Designing a minibinder for a putative bacterial lysine decarboxylase

The surface that the binder covers on this target, a putative lysine decarboxylase from bacteria, combines the edge of a beta strand, a helix bearing leucines and an arginine, and a long loop rich in prolines and aromatic rings.

Target sequence, possibly one domain of the protein: MPKKPLIDQLHHEDAWRLFRILAEFVEGFETLSEIEVPLVSVFGSARFGEGHPAYALGYRLGKALAEAGYGVVTGGGPGVMEAVNRGAYEAGGVSVGLNIELPHEQKPNPYQTHALSLRYFFVRKVLFVRYAHAFVFLPGGLAPWTSFPRSWSSSRRKRSTLSPSSPWTGPTGRVYFPGWPS

Starting binder, 74 residues: MSKKRVRYVITMPYKSGDLSIGVIIESDDKEEVEKLLEAFLKFLKELVEDGLMSPDEEFKVIAGEEPVDDEEEE

Co-folded model of the target and the binder:
Amino acid sequence: MPKKPLIDQLHHEDAWRLFRILAEFVEGFETLSEIEVPLVSVFGSARFGEGHPAYALGYRLGKALAEAGYGVVTGGGPGVMEAVNRGAYEAGGVSVGLNIELPHEQKPNPYQTHALSLRYFFVRKVLFVRYAHAFVFLPGGLAPWTSFPRSWSSSRRKRSTLSPSSPWTGPTGRVYFPGWPS
Amino acid sequence: MSKKRVRYVITMPYKSGDLSIGVIIESDDKEEVEKLLEAFLKFLKELVEDGLMSPDEEFKVIAGEEPVDDEEEE
Repeated sequence: MPKKPLIDQLHHEDAWRLFRILAEFVEGFETLSEIEVPLVSVFGSARFGEGHPAYALGYRLGKALAEAGYGVVTGGGPGVMEAVNRGAYEAGGVSVGLNIELPHEQKPNPYQTHALSLRYFFVRKVLFVRYAHAFVFLPGGLAPWTSFPRSWSSSRRKRSTLSPSSPWTGPTGRVYFPGWPS
Repeated sequence: MSKKRVRYVITMPYKSGDLSIGVIIESDDKEEVEKLLEAFLKFLKELVEDGLMSPDEEFKVIAGEEPVDDEEEE
């Protein structure tokens, strides 16, 4: 085939890229907005398999969230992500994977009730945040922790510390006593 | 600005040895925030009881109220 000028190639690639981005957002918003349980996004390493303590931690977290009535959202990969999805899945809960569609090594785990295939990381990041009621960062989590707390450090935020010496009053007025979680 | 919605933020950074856990709870529903907090605190208690986390370090609950920005979410 004759090779088009570079500028024409860039225009074609931009058009298809834009179309794919829009399609990913549409599918993501449709899938996630139809889930009736509140969602928690959980981040963790793809590298810690079943023998690693972080895997057990992820499994227990996913199970605990599902039993409390929450769905989980992960990057859909192996390791801690798989453990979290598996814990929720095996407890009968909603288990979402925001899988990456790239040729490099990350395979979707088999414990997803809802699976999306995303090529664009920024679409995936939006979907992680848009529908989540909480975020949990387990060992090896890749989400930028500092991105979430920045707005909170610069606002009218009241600060409190739950510690052995001081009870803490929550938003509804419930008092949490020292020694939690012991 | 508007007092229609307030975002409750609970940040629970925890680190002991090689184990690190971060939790951010963010909702404009006070009861949802406390339900999530209690679920996570129960989970942490179970980890301590099972020896998967050290009982010697306290996690911190950094709680705040922020008005929701003018940007729409839905």

The binder's second strand pairs with target H133, F135 and F137, while its helix touches both the target helix around R60 and the long loop. Every structure here, and every gain or loss in binding, comes from computation rather than experiment. Each mutant is made from the incumbent, the best design so far, and compared with it.

1. What do E38→A and D50→Q do to the binder's helix? E38 forms a salt bridge with target R174 and a hydrogen bond with Y176, while D50 pairs with target R60. Result: the mutant is far inferior by the score and is set aside. It cannot be placed reliably on the target. Removing the acidic partners of the arginines is a plausible cause, though neither change is tested alone.

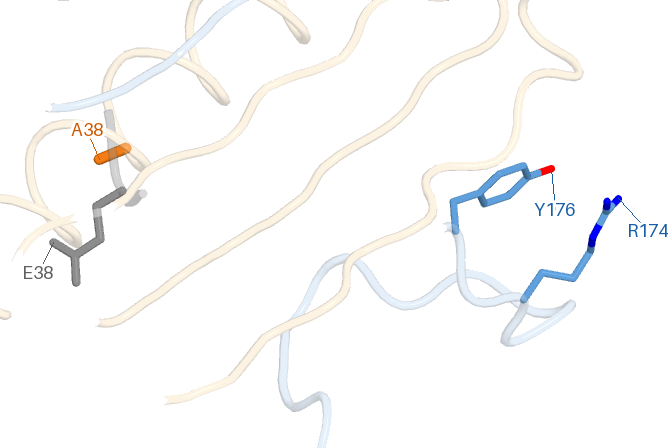
E38→A beside target R174 and Y176, with the old side chain gray, the new one orange and target residues blue. Each close-up shows one of several predicted models, with close polar atoms joined by dashes; the text counts only contacts that most of the models share.

2. How does the binder respond to L36→E, E58→K and F59→L? Helix residue L36 rests on target Y70, H133 and A134, loop residue E58 on target P164, and third-strand F59 on target L162 and W180. Result: the incumbent is far superior by the score and stays. No dependable arrangement emerges for the mutant. A charge at 36 may be costly to bury, and leucine offers less surface than the ring at 59.

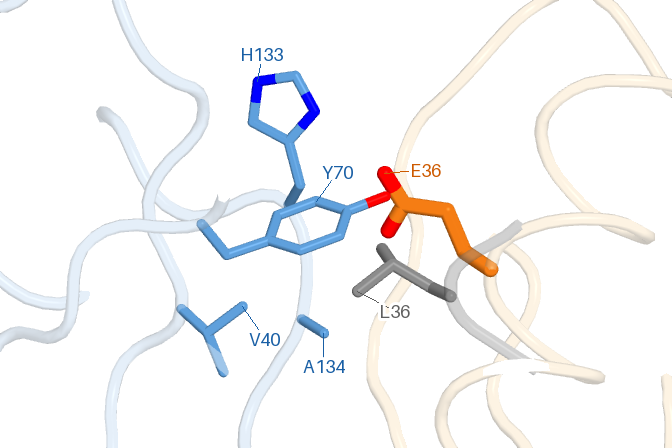
L36→E, laid onto the incumbent's pose, near target V40, Y70, H133 and A134.

3. What follows from the more polar helix of F40→Y and L44→Q? F40 lies against target L61, and L44 has no lasting target contact. Result: this mutant is inferior by the score and is dropped. The binder shifts, Y40 only grazes target L61, and Q44 finds no partner. The added hydroxyl may suit a leucine neighbour poorly, or glutamine may unsettle the binder's own packing.

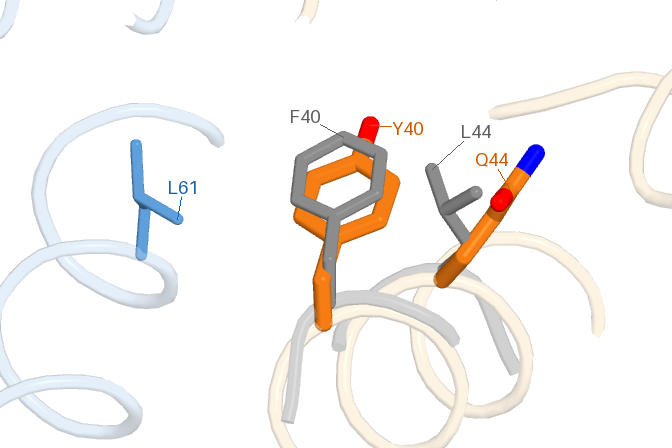
F40→Y and L44→Q near target L61, with the old binder laid onto the new pose.

4. What about I21→F, K30→E and L37→V? Second-strand I21 touches target L57 and L138. In the helix, K30 meets target P171, and L37 meets target W168 and Y176. Result: by the score the mutant is inferior, so the incumbent stands. F21 keeps target L138 but loses L57, E30 moves to target T172, and V37 retains the leucine's partners. A flat ring may fit position 21 less well than a branched chain.

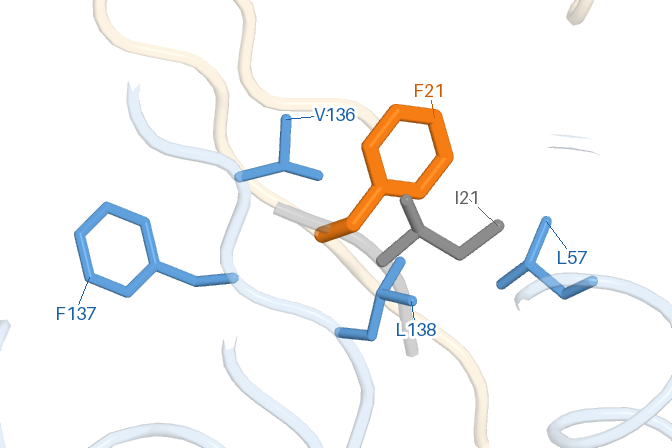
I21→F among target L57, V136, F137 and L138.

5. How do the helix changes L36→N and L41→F fare? L36 sits against target Y70, H133 and A134, and L41 against target W180. Result: the mutant is far inferior by the score and is discarded, with no trustworthy placement to inspect. As in mutant 2, a polar group replaces L36, which suggests a need for a hydrophobic residue there, although F41 could also contribute.

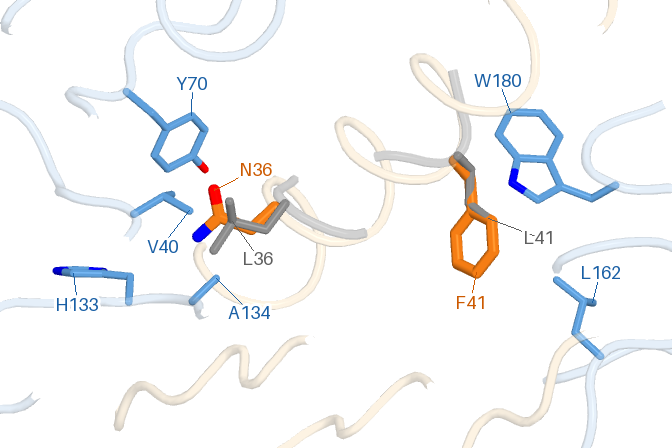
L41→F and L36→N, laid onto the incumbent's pose, near target Y70, H133, A134, L162 and W180.

6. What happens with G22→N and K60→T? Second-strand G22 makes a backbone hydrogen bond with target F137, while third-strand K60 only brushes target T161. Result: the mutant is superior by the score and becomes the incumbent. N22 keeps the backbone bond and also lies against target F137 and W145, and T60 meets target R159. The binder shifts, bringing its Y8 and I10 onto target W180. Filling space that glycine leaves empty may help, but the two changes cannot be separated.

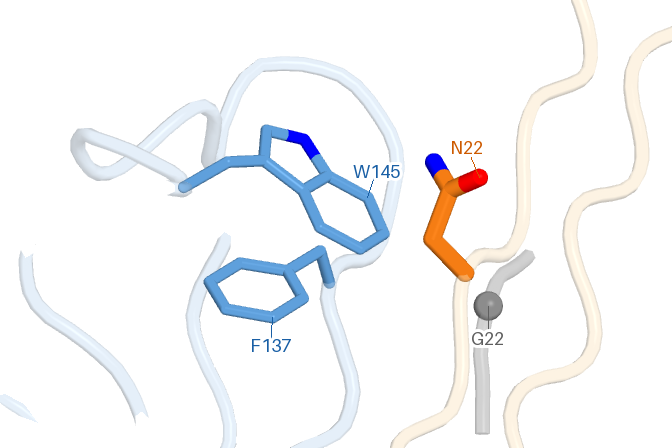
G22→N beside target F137 and W145.

7. Where do I10→M, E32→K and E34→D lead? First-strand I10 contacts target F177 and W180. From the helix, E32 hydrogen-bonds to target H133, and E34 to the backbone of target F177. Result: the mutant is inferior by the score and is not kept. M10 moves to target P171, K32 only skims target Y70 and H133, and D34 bonds to target T172 and Y176. Binder Y8, K30 and V33 also leave target W180, a loss that may outweigh the new hydrogen bonds.

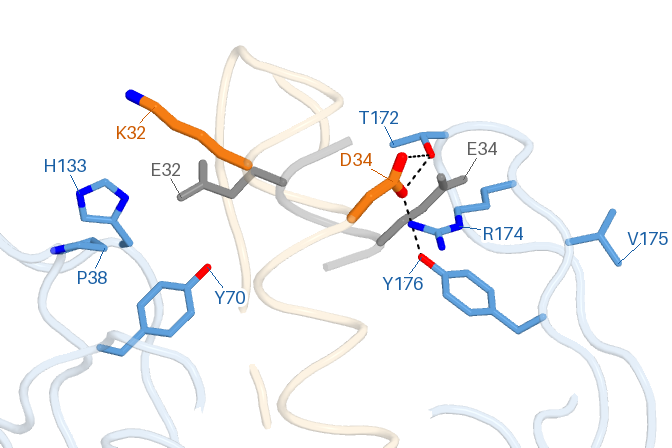
E34→D and E32→K near target Y70, H133, T172, R174 and Y176.

8. What is the effect of L37→G, F40→M and T60→S? In the helix, L37 now touches target F177 and F40 touches target L162, while strand residue T60 meets target R159. Result: this mutant is superior by the score, and all three changes carry forward. In the repositioned binder, M40 reaches target L61 and L65, whereas G37 and S60 make no lasting contact. Flexible methionine may suit these leucines, though the smaller residues could be what permits the move.

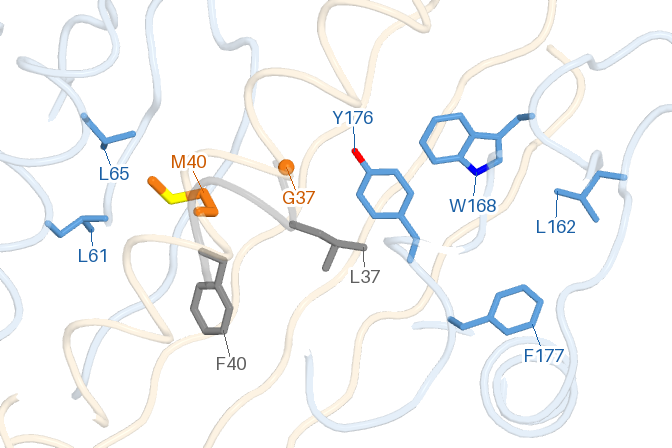
F40→M and L37→G with target L61, L65, L162, W168, Y176 and F177.

9. What do I62→A and E65→A do to the third strand? Neither old residue touches the target consistently. Result: the two designs are about level by the score, and the incumbent remains. The binder shifts, with A62 against target R159, A65 against target P181, and binder L41 and V61 reaching target F177. The contacts do not explain why these additions bring no advantage.

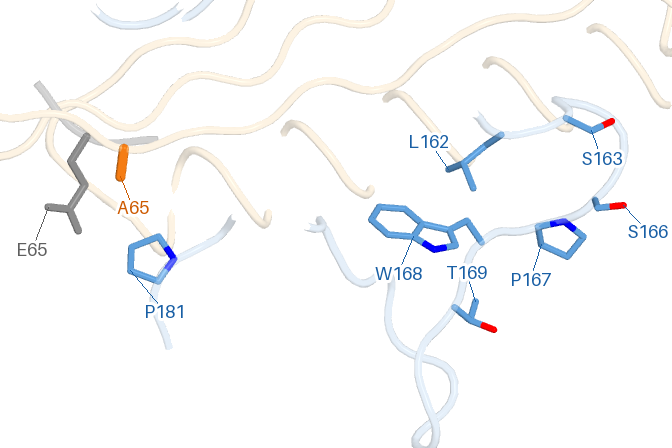
E65→A near target L162, W168 and P181.

10. How do V23→A and I62→M compare with the incumbent? Second-strand V23 rests on target V136, and third-strand I62 has no regular partner. Result: the pair is inferior by the score and is left behind. M62 reaches target R157, but A23 hardly meets target F135 and V136, and binder I24 and M40 lose target F137 and L65, respectively. Trimming valine probably loosens the packing along the paired strands.

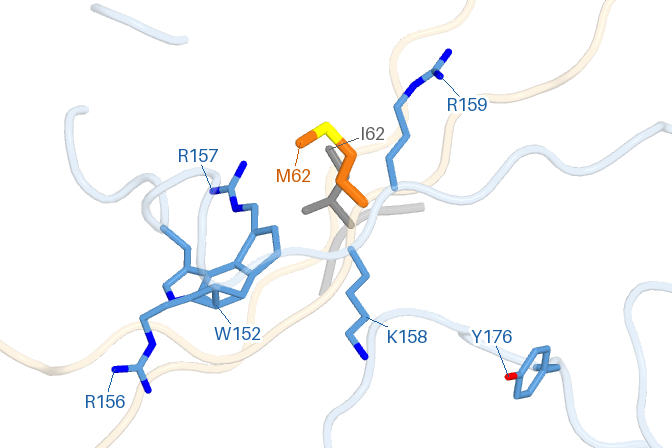
I62→M near target W152, R156, R157, K158 and R159.

11. What comes of K30→Q, K45→N and E46→D in the helix? K30 and K45 lack stable target contacts at this stage, and E46 just brushes target R60. Result: the incumbent is superior by the score and holds its place. The new residues engage the target no more than the old, but the binder shifts, and its I21 and F43 lose target V136 and L57, respectively. Any effect seems to be indirect.

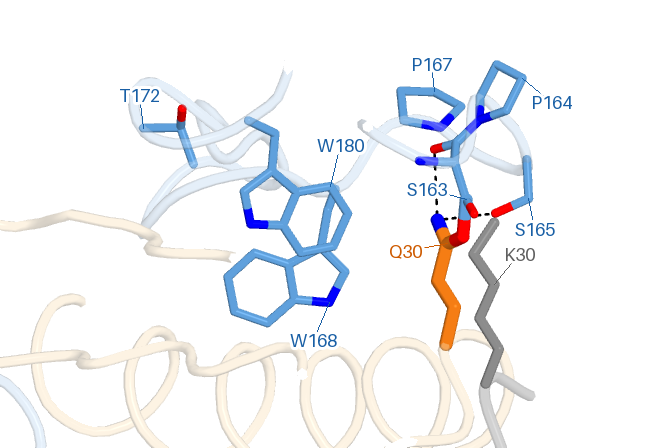
K30→Q near target P164, P167, W168, T172 and W180.

12. What if the strands receive I21→N and A63→L? I21 nestles against target V136 and L138, while A63 has no persistent contact. Result: by the score this mutant is far inferior, and it is dropped. Its position on the target is uncertain. Asparagine is probably a poor match for that hydrophobic patch, though added bulk at 63 could matter too.

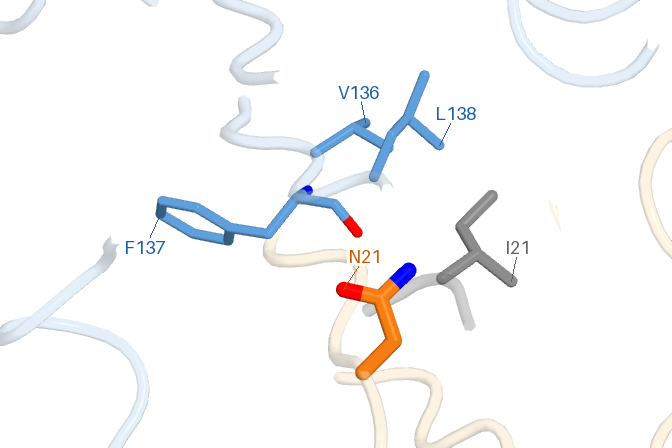
I21→N, laid onto the incumbent's pose, beside target V136, F137 and L138.

13. How do L44→F in the helix and E74→N at the binder's end play out? Neither old residue holds a target contact. Result: the mutant is superior by the score and takes over as incumbent. F44 only grazes target P164, and N74 stays free. The binder shifts so that its Y14 meets target P164, its E38 meets target V175, and its E34 forms a salt bridge with target R174. The ring may reseat the helix, but the new residues' own contacts do not explain the gain.

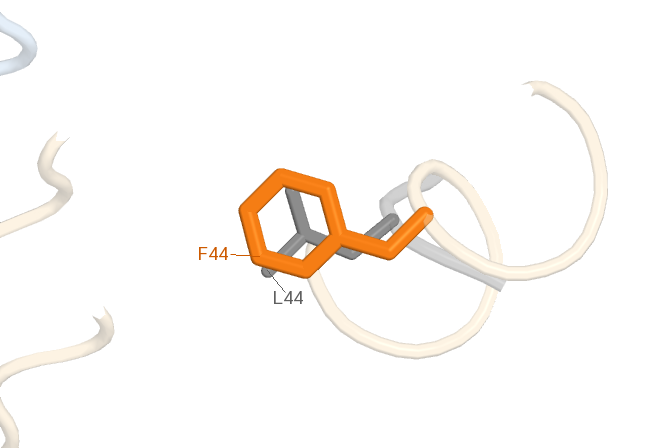
L44→F, with no target residue close enough to be drawn.

14. What do T11→E, K35→R and G64→Y bring? The old contacts are all faint: first-strand T11 with target R157, helix residue K35 with target Y70, and third-strand G64 with target R156, R157, G179 and W180. Result: the combination is inferior by the score and is not adopted. The new side chains also touch only lightly, while binder Y14 loses target P164 and binder L19 loses target P53 and A54. Accommodating tyrosine may displace the binder.

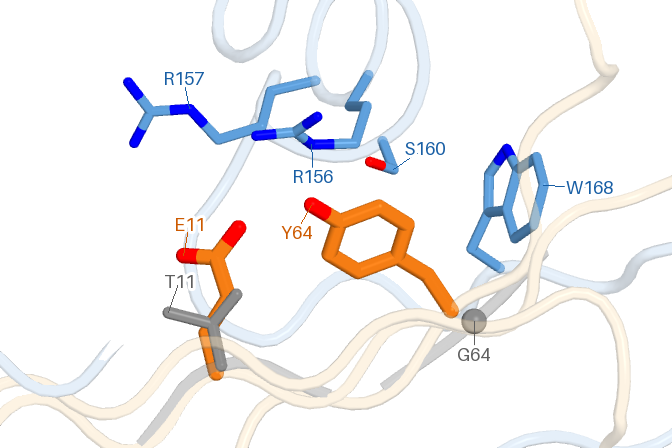
G64→Y and T11→E near target R156, R157, S160 and W168, with the old binder laid onto the new pose.

15. How does the design take S20→I and P67→E? Second-strand S20 lightly touches target L57, F137, L138 and P139, and third-strand P67 has no regular contact. Result: the mutant is far inferior by the score, leaving the incumbent in place. I20 remains at the fringe, and binder I10, Y14 and L19 slip off target F177, P164 and P53, respectively. Either the bulk at 20 or the loss of a rigid proline could be responsible.

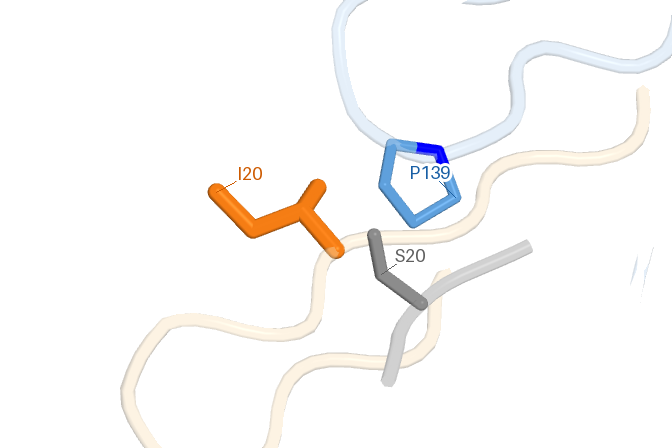
S20→I beside target P139.

16. What happens when T11→E and S20→I are paired? In the binder's strands, T11 skims target R157, and S20 skims target L57 and F137 through P139. Result: the incumbent is far superior by the score and is retained. E11 gains a salt bridge with target R157, but I20 still makes only glancing contact, and binder Y14 and L19 again lose target P164 and P53. S20→I is common to this large drop and the previous one, making it the likelier cause, although it is never tested alone.

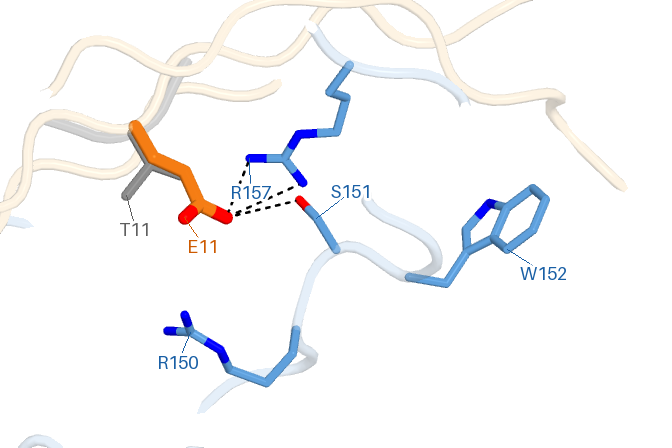
T11→E near target R150, S151, W152 and R157.

17. What about K45→D together with S60→T? Helix residue K45 now lies on target P164, and third-strand S60 hydrogen-bonds to target R159. Result: this mutant is inferior by the score and is set aside. D45 moves to target P171, T60 has no lasting contact, and binder I10 and Y14 lose target F177 and P164. Threonine at 60 is part of the gain in mutant 6, so any harm from it probably depends on context, and the charge reversal at 45 may matter more.

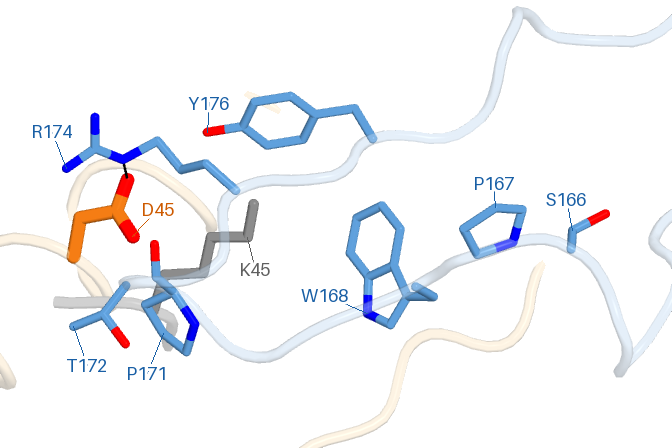
K45→D near target W168, P171, T172 and R174.

The best design overall is mutant 13, which carries G22→N, L37→G, F40→M, L44→F, K60→S and E74→N. It is far superior to the starting binder by the score, and its interface is predicted with confidence.

Final binder: MSKKRVRYVITMPYKSGDLSINVIIESDDKEEVEKLGEAMLKFFKELVEDGLMSPDEEFSVIAGEEPVDDEEEN

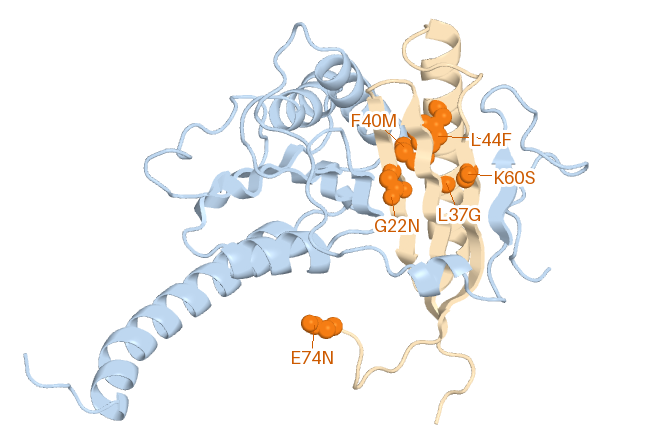
The whole final complex, with the target pale blue, the binder pale orange and side chains that differ from the start as orange spheres.

The predictions favor a binder that pairs with two target strands. Binder N22 and I24 make backbone hydrogen bonds with target F137 and F135, while binder F59, V61 and A63 do so with target L162, S160 and K158. Beside the first pairing, branched hydrophobic side chains at binder 21 and 23 cover target V136 and L138.

Nonpolar packing surrounds these strands in the model. Binder M40, F43 and L47 cover the target's leucine-rich helix, binder L36 meets target Y70, and binder Y8, I10 and L41 engage the aromatic group of target W168, F177 and W180. Phenylalanine at binder 44 may help indirectly. Target arginines take acidic or hydrogen-bonding partners: binder D50 for R60, E34 for R174, E66 for R157 and S60 for R159.

The predictions disfavor polar residues at binder 21 and 36, a ring at 21, isoleucine at 20, alanine at 23, and removing the acids at 38 and 50 together. Since every mutant combines changes, each preference is an inference, and a new contact is best weighed against the packing lost elsewhere when the binder moves.